Researcher: An exposed leucine on a helix of the target, a DsrH/TusB family sulfur relay protein from Kangiella, lies beneath several side chains of our 94-residue minibinder.

The target is: MKTLYILNNPQLFNQCSSAMNEEDALLLIENAVLLSDQLEPRPNYFVLEEDLIARGLNNNLEWQTKNYEGFVQLTLDCDKSVSWL

The starting binder is: NEDEDEEARRAAVRRARARIRRQLAILKYSILILRKESDDEEELEEFFEEILDESEEALEQAGDDLEMLEEILAMLRGVTNMAIEKLKELRKKN

Folding the sequences together gives this model.
Amino acid sequence: MKTLYILNNPQLFNQCSSAMNEEDALLLIENAVLLSDQLEPRPNYFVLEEDLIARGLNNNLEWQTKNYEGFVQLTLDCDKSVSWL
Amino acid sequence: NEDEDEEARRAAVRRARARIRRQLAILKYSILILRKESDDEEELEEFFEEILDESEEALEQAGDDLEMLEEILAMLRGVTNMAIEKLKELRKKN
């Protein structure tokens, strides 16, 4: 079972990551995209491109990005989704 | 303080409008995928397209009315969940 965790609050990352299994995926949206400048990228970590652009972020640590089509595909690739608020 | 309350309300409106546009984009791409992956769902595609059009019009008519914006967002979250679940069902069969 693969779960997509959608995080919009950067302060809740530690709770979110502790709930994830190794096979799960993380997508940063809204203000949580700021974490892409702070944390090392991983193969299962993604960041929403729209929200990086809206905040003027350059993705210097080279996190994997998703646009909205990619968001939909990522959701379909997982068995379920959890919004971590 | 009334100035701070007004700023908070305007920020909430901006967040709601941004979240609505995200849900509209998710619905749009869900419809595109549905069209690519099924020949048999034309009525459902037309249903989702109608909701997309109506929601874009409703967003324009809502303006800065936060209650109306939140109602639109809640409805769109329900509709996008329906679209996603349908796509998962189609992929499970194929």

Modeller: That leucine is target L76. The binder's first and third helices cover target residues Y68 to D79, and its arginines reach target E30. Every structure here is a model, and every binding outcome a prediction drawn from such models.

Researcher: The first trial makes binder mutations Y29H, S30L, I84M and R91H. Y29 rests on target Y68 and E69, S30 grazes V72, I84 meets T75 and L76, and R91 engages Q73, L76 and D77. What happens?

Modeller: It is predicted to bind far worse than the start. No reliable pose emerges, so no mutation can be singled out.

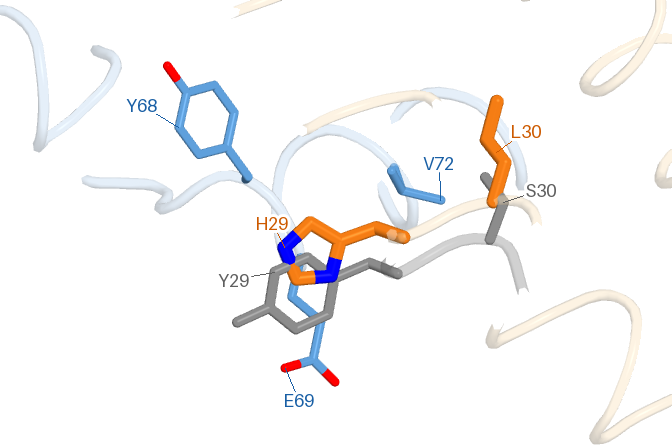
Y29H and S30L near target Y68, E69 and V72, with old side chains gray, new ones orange and target residues blue. Only one of the repeated predictions is pictured each time, with dashes for its possible hydrogen bonds; the discussion ignores those that don't recur across predictions.

Researcher: What about K88M and R91K? Besides R91's contacts, K88 lies against target L76 and hydrogen-bonds to the backbone of C78 and D79.

Modeller: The pair is predicted to be neutral, so the start remains the running best. M88 covers target T75 and L76, K91 bonds to L76's backbone, and binder I84 loses its packing. Gains and losses may cancel.

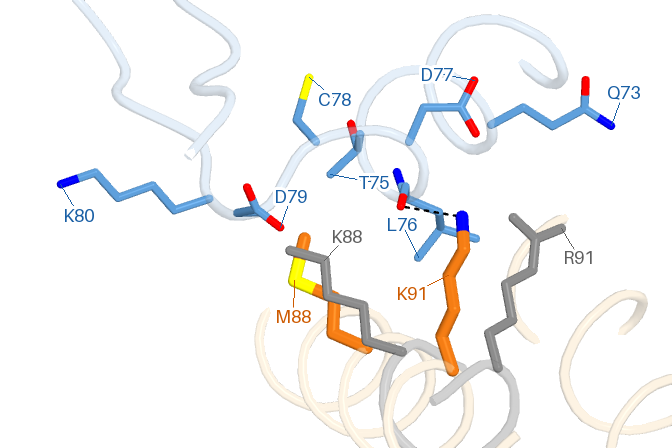
K88M and R91K near target Q73 and T75 through K80.

Researcher: Next are D5T, S30L and L87I. D5 has no lasting contact, S30 skims target V72, and L87 touches L76.

Modeller: This outperforms the start in silico and becomes the running best. L30 packs against target V72 and I87 keeps L76, although binder R91 loses its polar contacts and I33 leaves V72. Replacing a small hydroxyl group with leucine plausibly improves hydrophobic burial, but the three mutations share the credit.

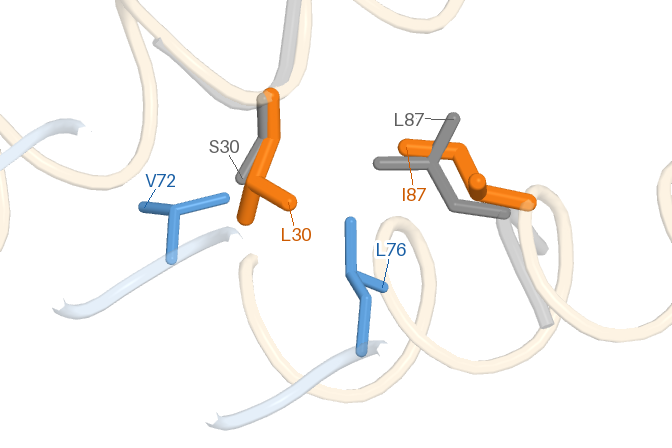
L87I and S30L beside target V72 and L76.

Researcher: And L30M, I33A, I87V and K88V? L30 sits on target V72, the others on L76, and K88 also bonds to backbone.

Modeller: Predicted affinity is much lower. M30 reaches target V72 and L76, V87 retains L76, and binder R91 regains its D77 salt bridge. But A33 and V88 hardly reach L76, and the backbone bonds vanish. Shorter side chains probably leave that leucine poorly covered.

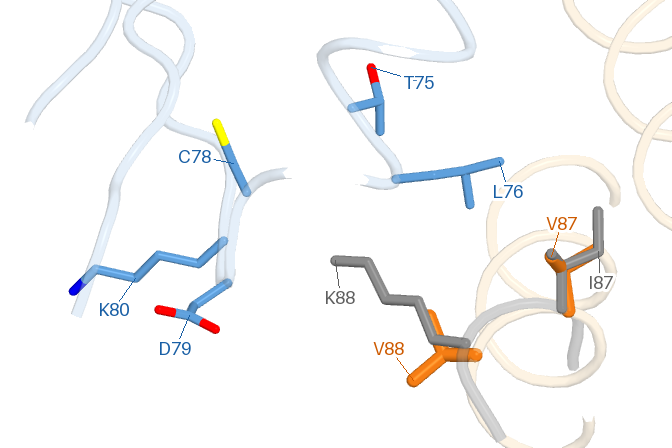
K88V and I87V near target T75, L76, C78 and D79.

Researcher: Take R22K and Y29H. R22 forms a salt bridge with target E30 and leans on Y68, while Y29 contacts Y68 and E69.

Modeller: That underperforms the running best in silico. K22 keeps target Y68 but pairs with D51 instead of E30, and H29 adds V72. Lysine may be a poor substitute for arginine's broad, forked tip, though histidine could also contribute.

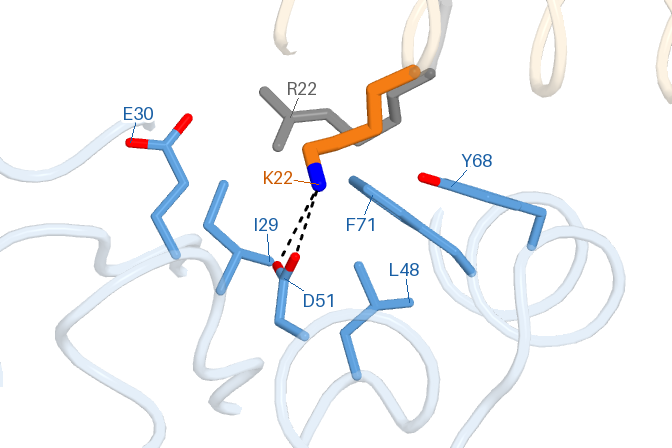
R22K among target E30, D51 and Y68.

Researcher: What of A25S, L30N, I33V and R91Q? A25 touches target Y68, L30 touches V72, and the other two touch L76.

Modeller: The set is predicted to be strongly deleterious, and the binder has no dependable placement. Polar groups at binder positions 25 and 30 may be costly to bury, but there are no contacts to confirm that.

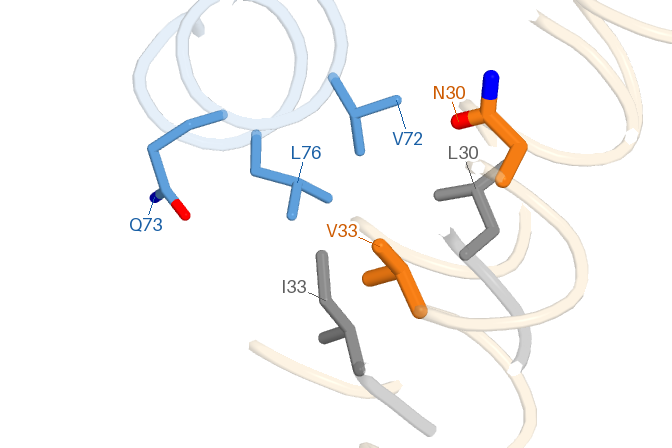
I33V and L30N near target V72, Q73 and L76.

Researcher: Now R22N, Y29R, I33S and I84D. R22 holds target E30 and Y68, Y29 meets Y68 and E69, I33 meets L76, and I84 meets T75.

Modeller: Binding is predicted to be far worse, with no trustworthy pose. Removing the salt-bridging arginine while making three packing residues polar or charged likely disrupts too much.

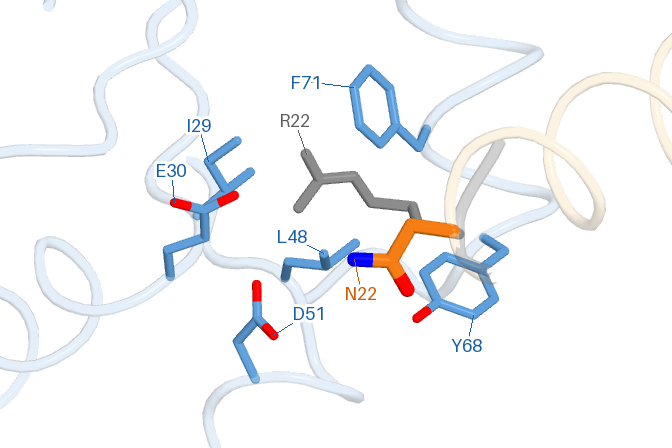
R22N, overlaid on the earlier design's pose, near target E30, D51 and Y68.

Researcher: How do I84R, I87V and K88E fare? I84 rests on target T75, I87 and K88 on L76, and K88 bonds to the C78 and D79 backbone.

Modeller: They underperform badly in silico. V87 keeps target L76 and binder R22 gains F71, but R84 and E88 only brush T75 and L76. Glutamate cannot donate hydrogen bonds to backbone carbonyls as lysine can, which may compound the lost packing.

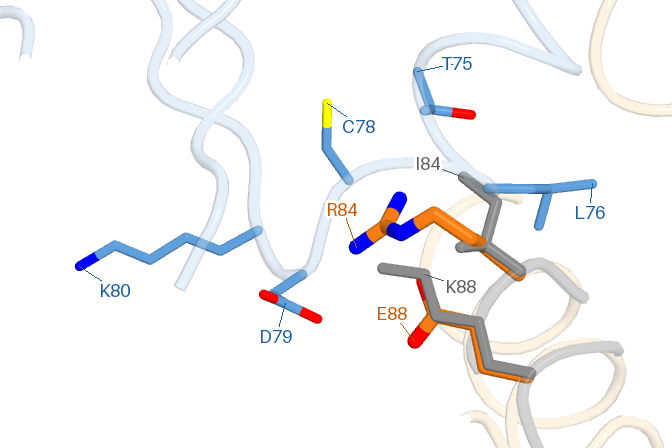
K88E and I84R near target T75, L76, C78 and D79.

Researcher: Consider R22L, Y29E and L30F. R22 pairs with target E30, both R22 and Y29 touch Y68, Y29 also touches E69, and L30 covers V72.

Modeller: Predicted affinity falls sharply. L22 packs against target Y68 and F71, and F30 against V72 and L76, but the salt bridge is gone. E29 adds V72 while bringing its negative charge near E69. The electrostatic costs seem to outweigh the extra packing.

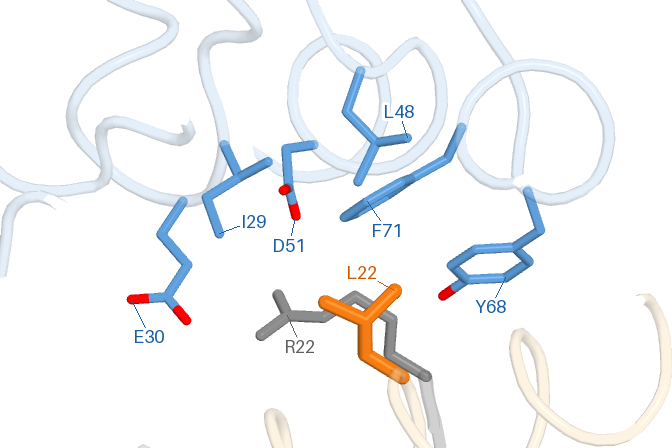
R22L among target E30, Y68 and F71.

Researcher: Then Y29I and L32N? Y29 lies on target Y68 and E69, and L32 has no consistent contact.

Modeller: This is predicted to bind better, and both mutations enter the running best. I29 keeps those partners and adds target V72, while N32 stays off the interface. Histidine and glutamate reached V72 too, so any benefit may come from isoleucine's nonpolar character, though N32 could act indirectly.

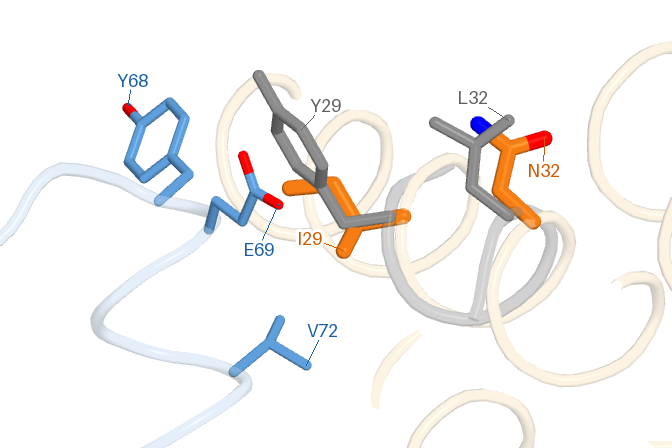
Y29I and L32N near target Y68, E69 and V72.

Researcher: What about R22K with I84V? R22 still engages target E30 and Y68, and I84 touches T75.

Modeller: Predicted affinity is lower. V84 contacts target T75 and L76, and K22 again trades E30 for D51. Seeing that switch in two underperforming variants suggests arginine matters here, although neither isolates it.

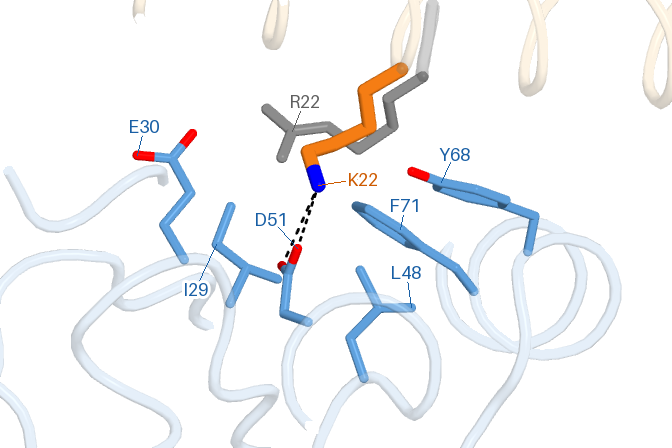
R22K near target E30, D51 and Y68.

Researcher: Next come R19K, I26V and R91H. R19 packs and forms a salt bridge with target E30, I26 covers F71 and V72, and R91 now only grazes Q73, L76 and D77.

Modeller: Together they are predicted to be highly deleterious. K19 touches target E30 without the salt bridge, V26 keeps both partners, and H91 brushes L76. The lost charge pair is the clearest suspect, perhaps with valine filling less space.

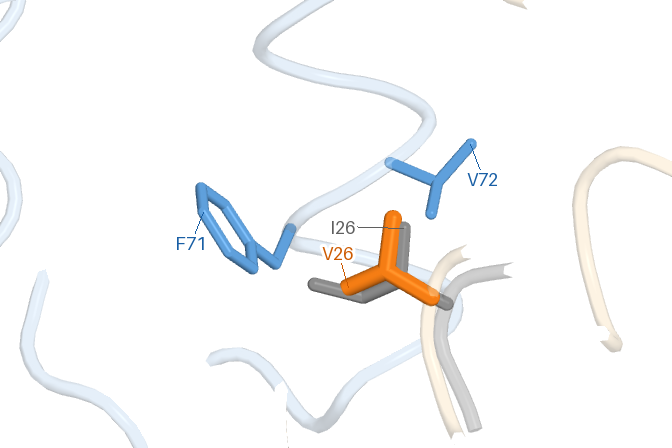
I26V against target F71 and V72.

Researcher: And R21H, I26M, E46R and V79A? Only I26 has regular contacts, with target F71 and V72.

Modeller: The variant outperforms the running best in silico, and all four mutations carry forward. M26 keeps both partners, binder R22 gains target F71, and the other three stay uninvolved. Flexible methionine may fit this hydrophobic patch more closely, but the contacts don't settle the cause.

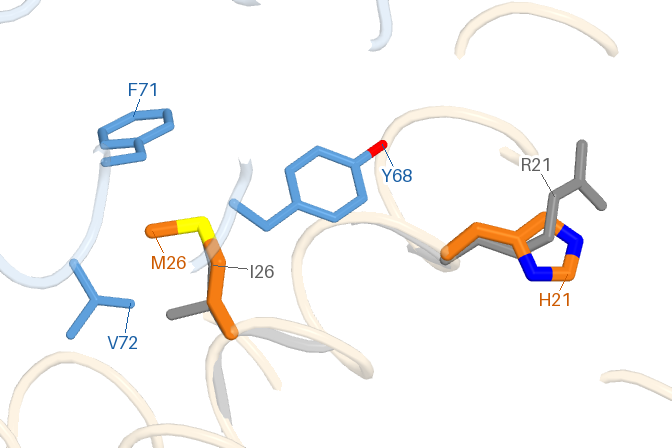
I26M and R21H near target Y68, F71 and V72.

Researcher: Take R22D, M26R, I33W and K88P. R22 engages target E30, Y68 and F71, and M26 covers F71 and V72. I33 skims V72, Q73 and L76, while K88 touches L76 and bonds to the T75, C78 and D79 backbone.

Modeller: It is predicted to bind much worse, and no convincing complex forms. Aspartate could repel target E30, arginine would put charge on a hydrophobic patch, and proline tends to break helices.

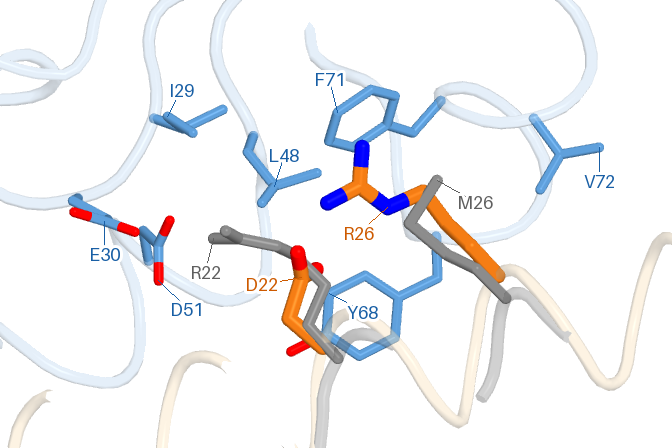
M26R and R22D, overlaid on the earlier design's pose, near target E30, Y68, F71 and V72.

Researcher: How about R19E, A25L, I29M and K88R? R19 pairs with target E30, A25 and I29 touch Y68, I29 also meets E69 and V72, and K88 holds L76 and nearby backbone.

Modeller: These underperform by a wide margin in silico. E19 faces the like charge of target E30, the likeliest problem. L25 and M29 keep their partners. R88 bonds to the T75 and C78 backbone but packs against D79 instead of L76, and binder R22 gains D51 while losing F71.

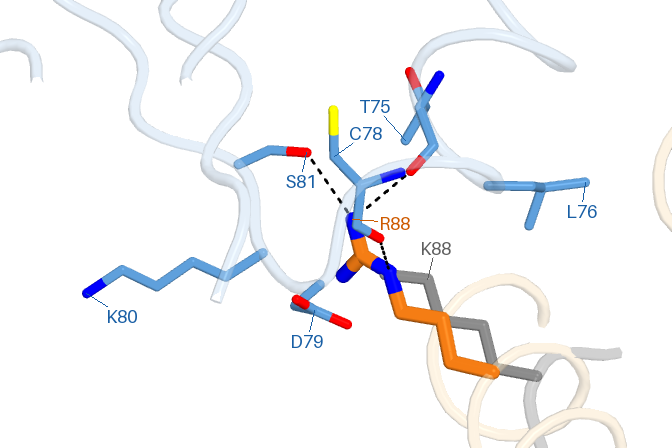
K88R near target T75, L76, C78 and D79.

Researcher: And R22Q, I87T and K88Y? R22 holds target E30, Y68 and F71, I87 and K88 flank L76, and K88 makes its backbone bonds.

Modeller: Predicted affinity is far lower. Q22 retains only target Y68. T87 and Y88 still touch L76, and Y88 bonds to the T75 and C78 backbone but not D79. Losing the salt bridge probably hurts, as may a polar threonine beside leucine.

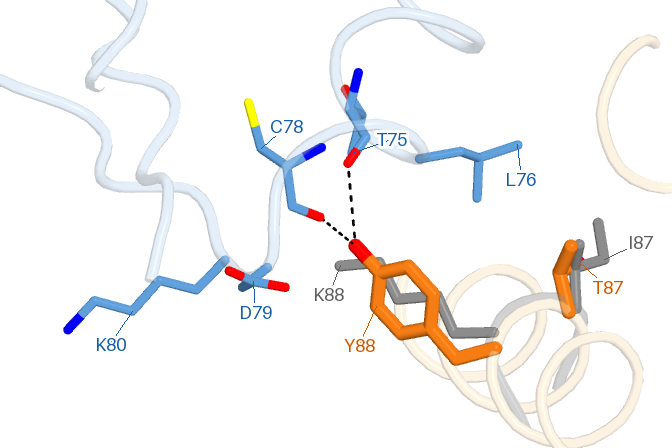
K88Y and I87T near target T75, L76, C78 and D79.

Researcher: Which design comes out best overall?

Modeller: The one carrying D5T, R21H, I26M, Y29I, S30L, L32N, E46R, V79A and L87I. It is predicted to bind far better than the start, with a confidently modelled interface.

Its sequence is: NEDETEEARRAAVRRARARIHRQLAMLKILINILRKESDDEEELERFFEEILDESEEALEQAGDDLEMLEEILAMLRGATNMAIEKIKELRKKN

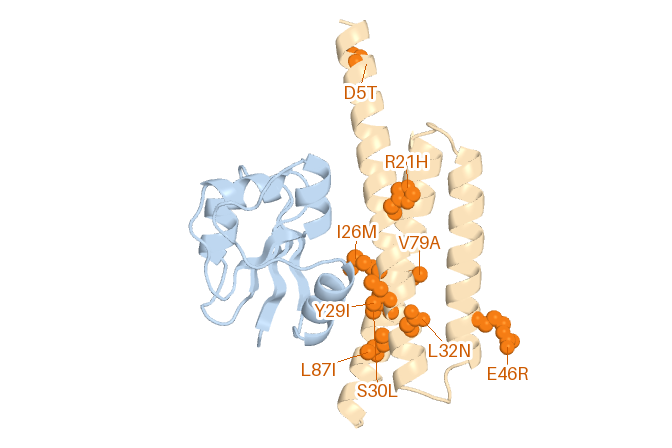
The final complex, with the target pale blue, the binder pale orange and side chains that differ from the start as orange spheres.

Researcher: So what does this target want from a binder?

Modeller: The predictions favor arginines at binder positions 19 and 22, paired with target E30. They favor nonpolar A25, M26, I29 and L30 across target Y68, F71 and V72, with I84 on T75 and I87 on L76. Binder K88 covers that leucine and bonds to nearby backbone, though methionine is tolerated there alongside R91K, so R91 also appears replaceable.

They disfavor acids facing target E30 or E69, lysine replacing either key arginine, polar groups on the hydrophobic patch, and shortened side chains around L76. Since the mutations come in groups, these patterns are firmer than any single substitution's effect.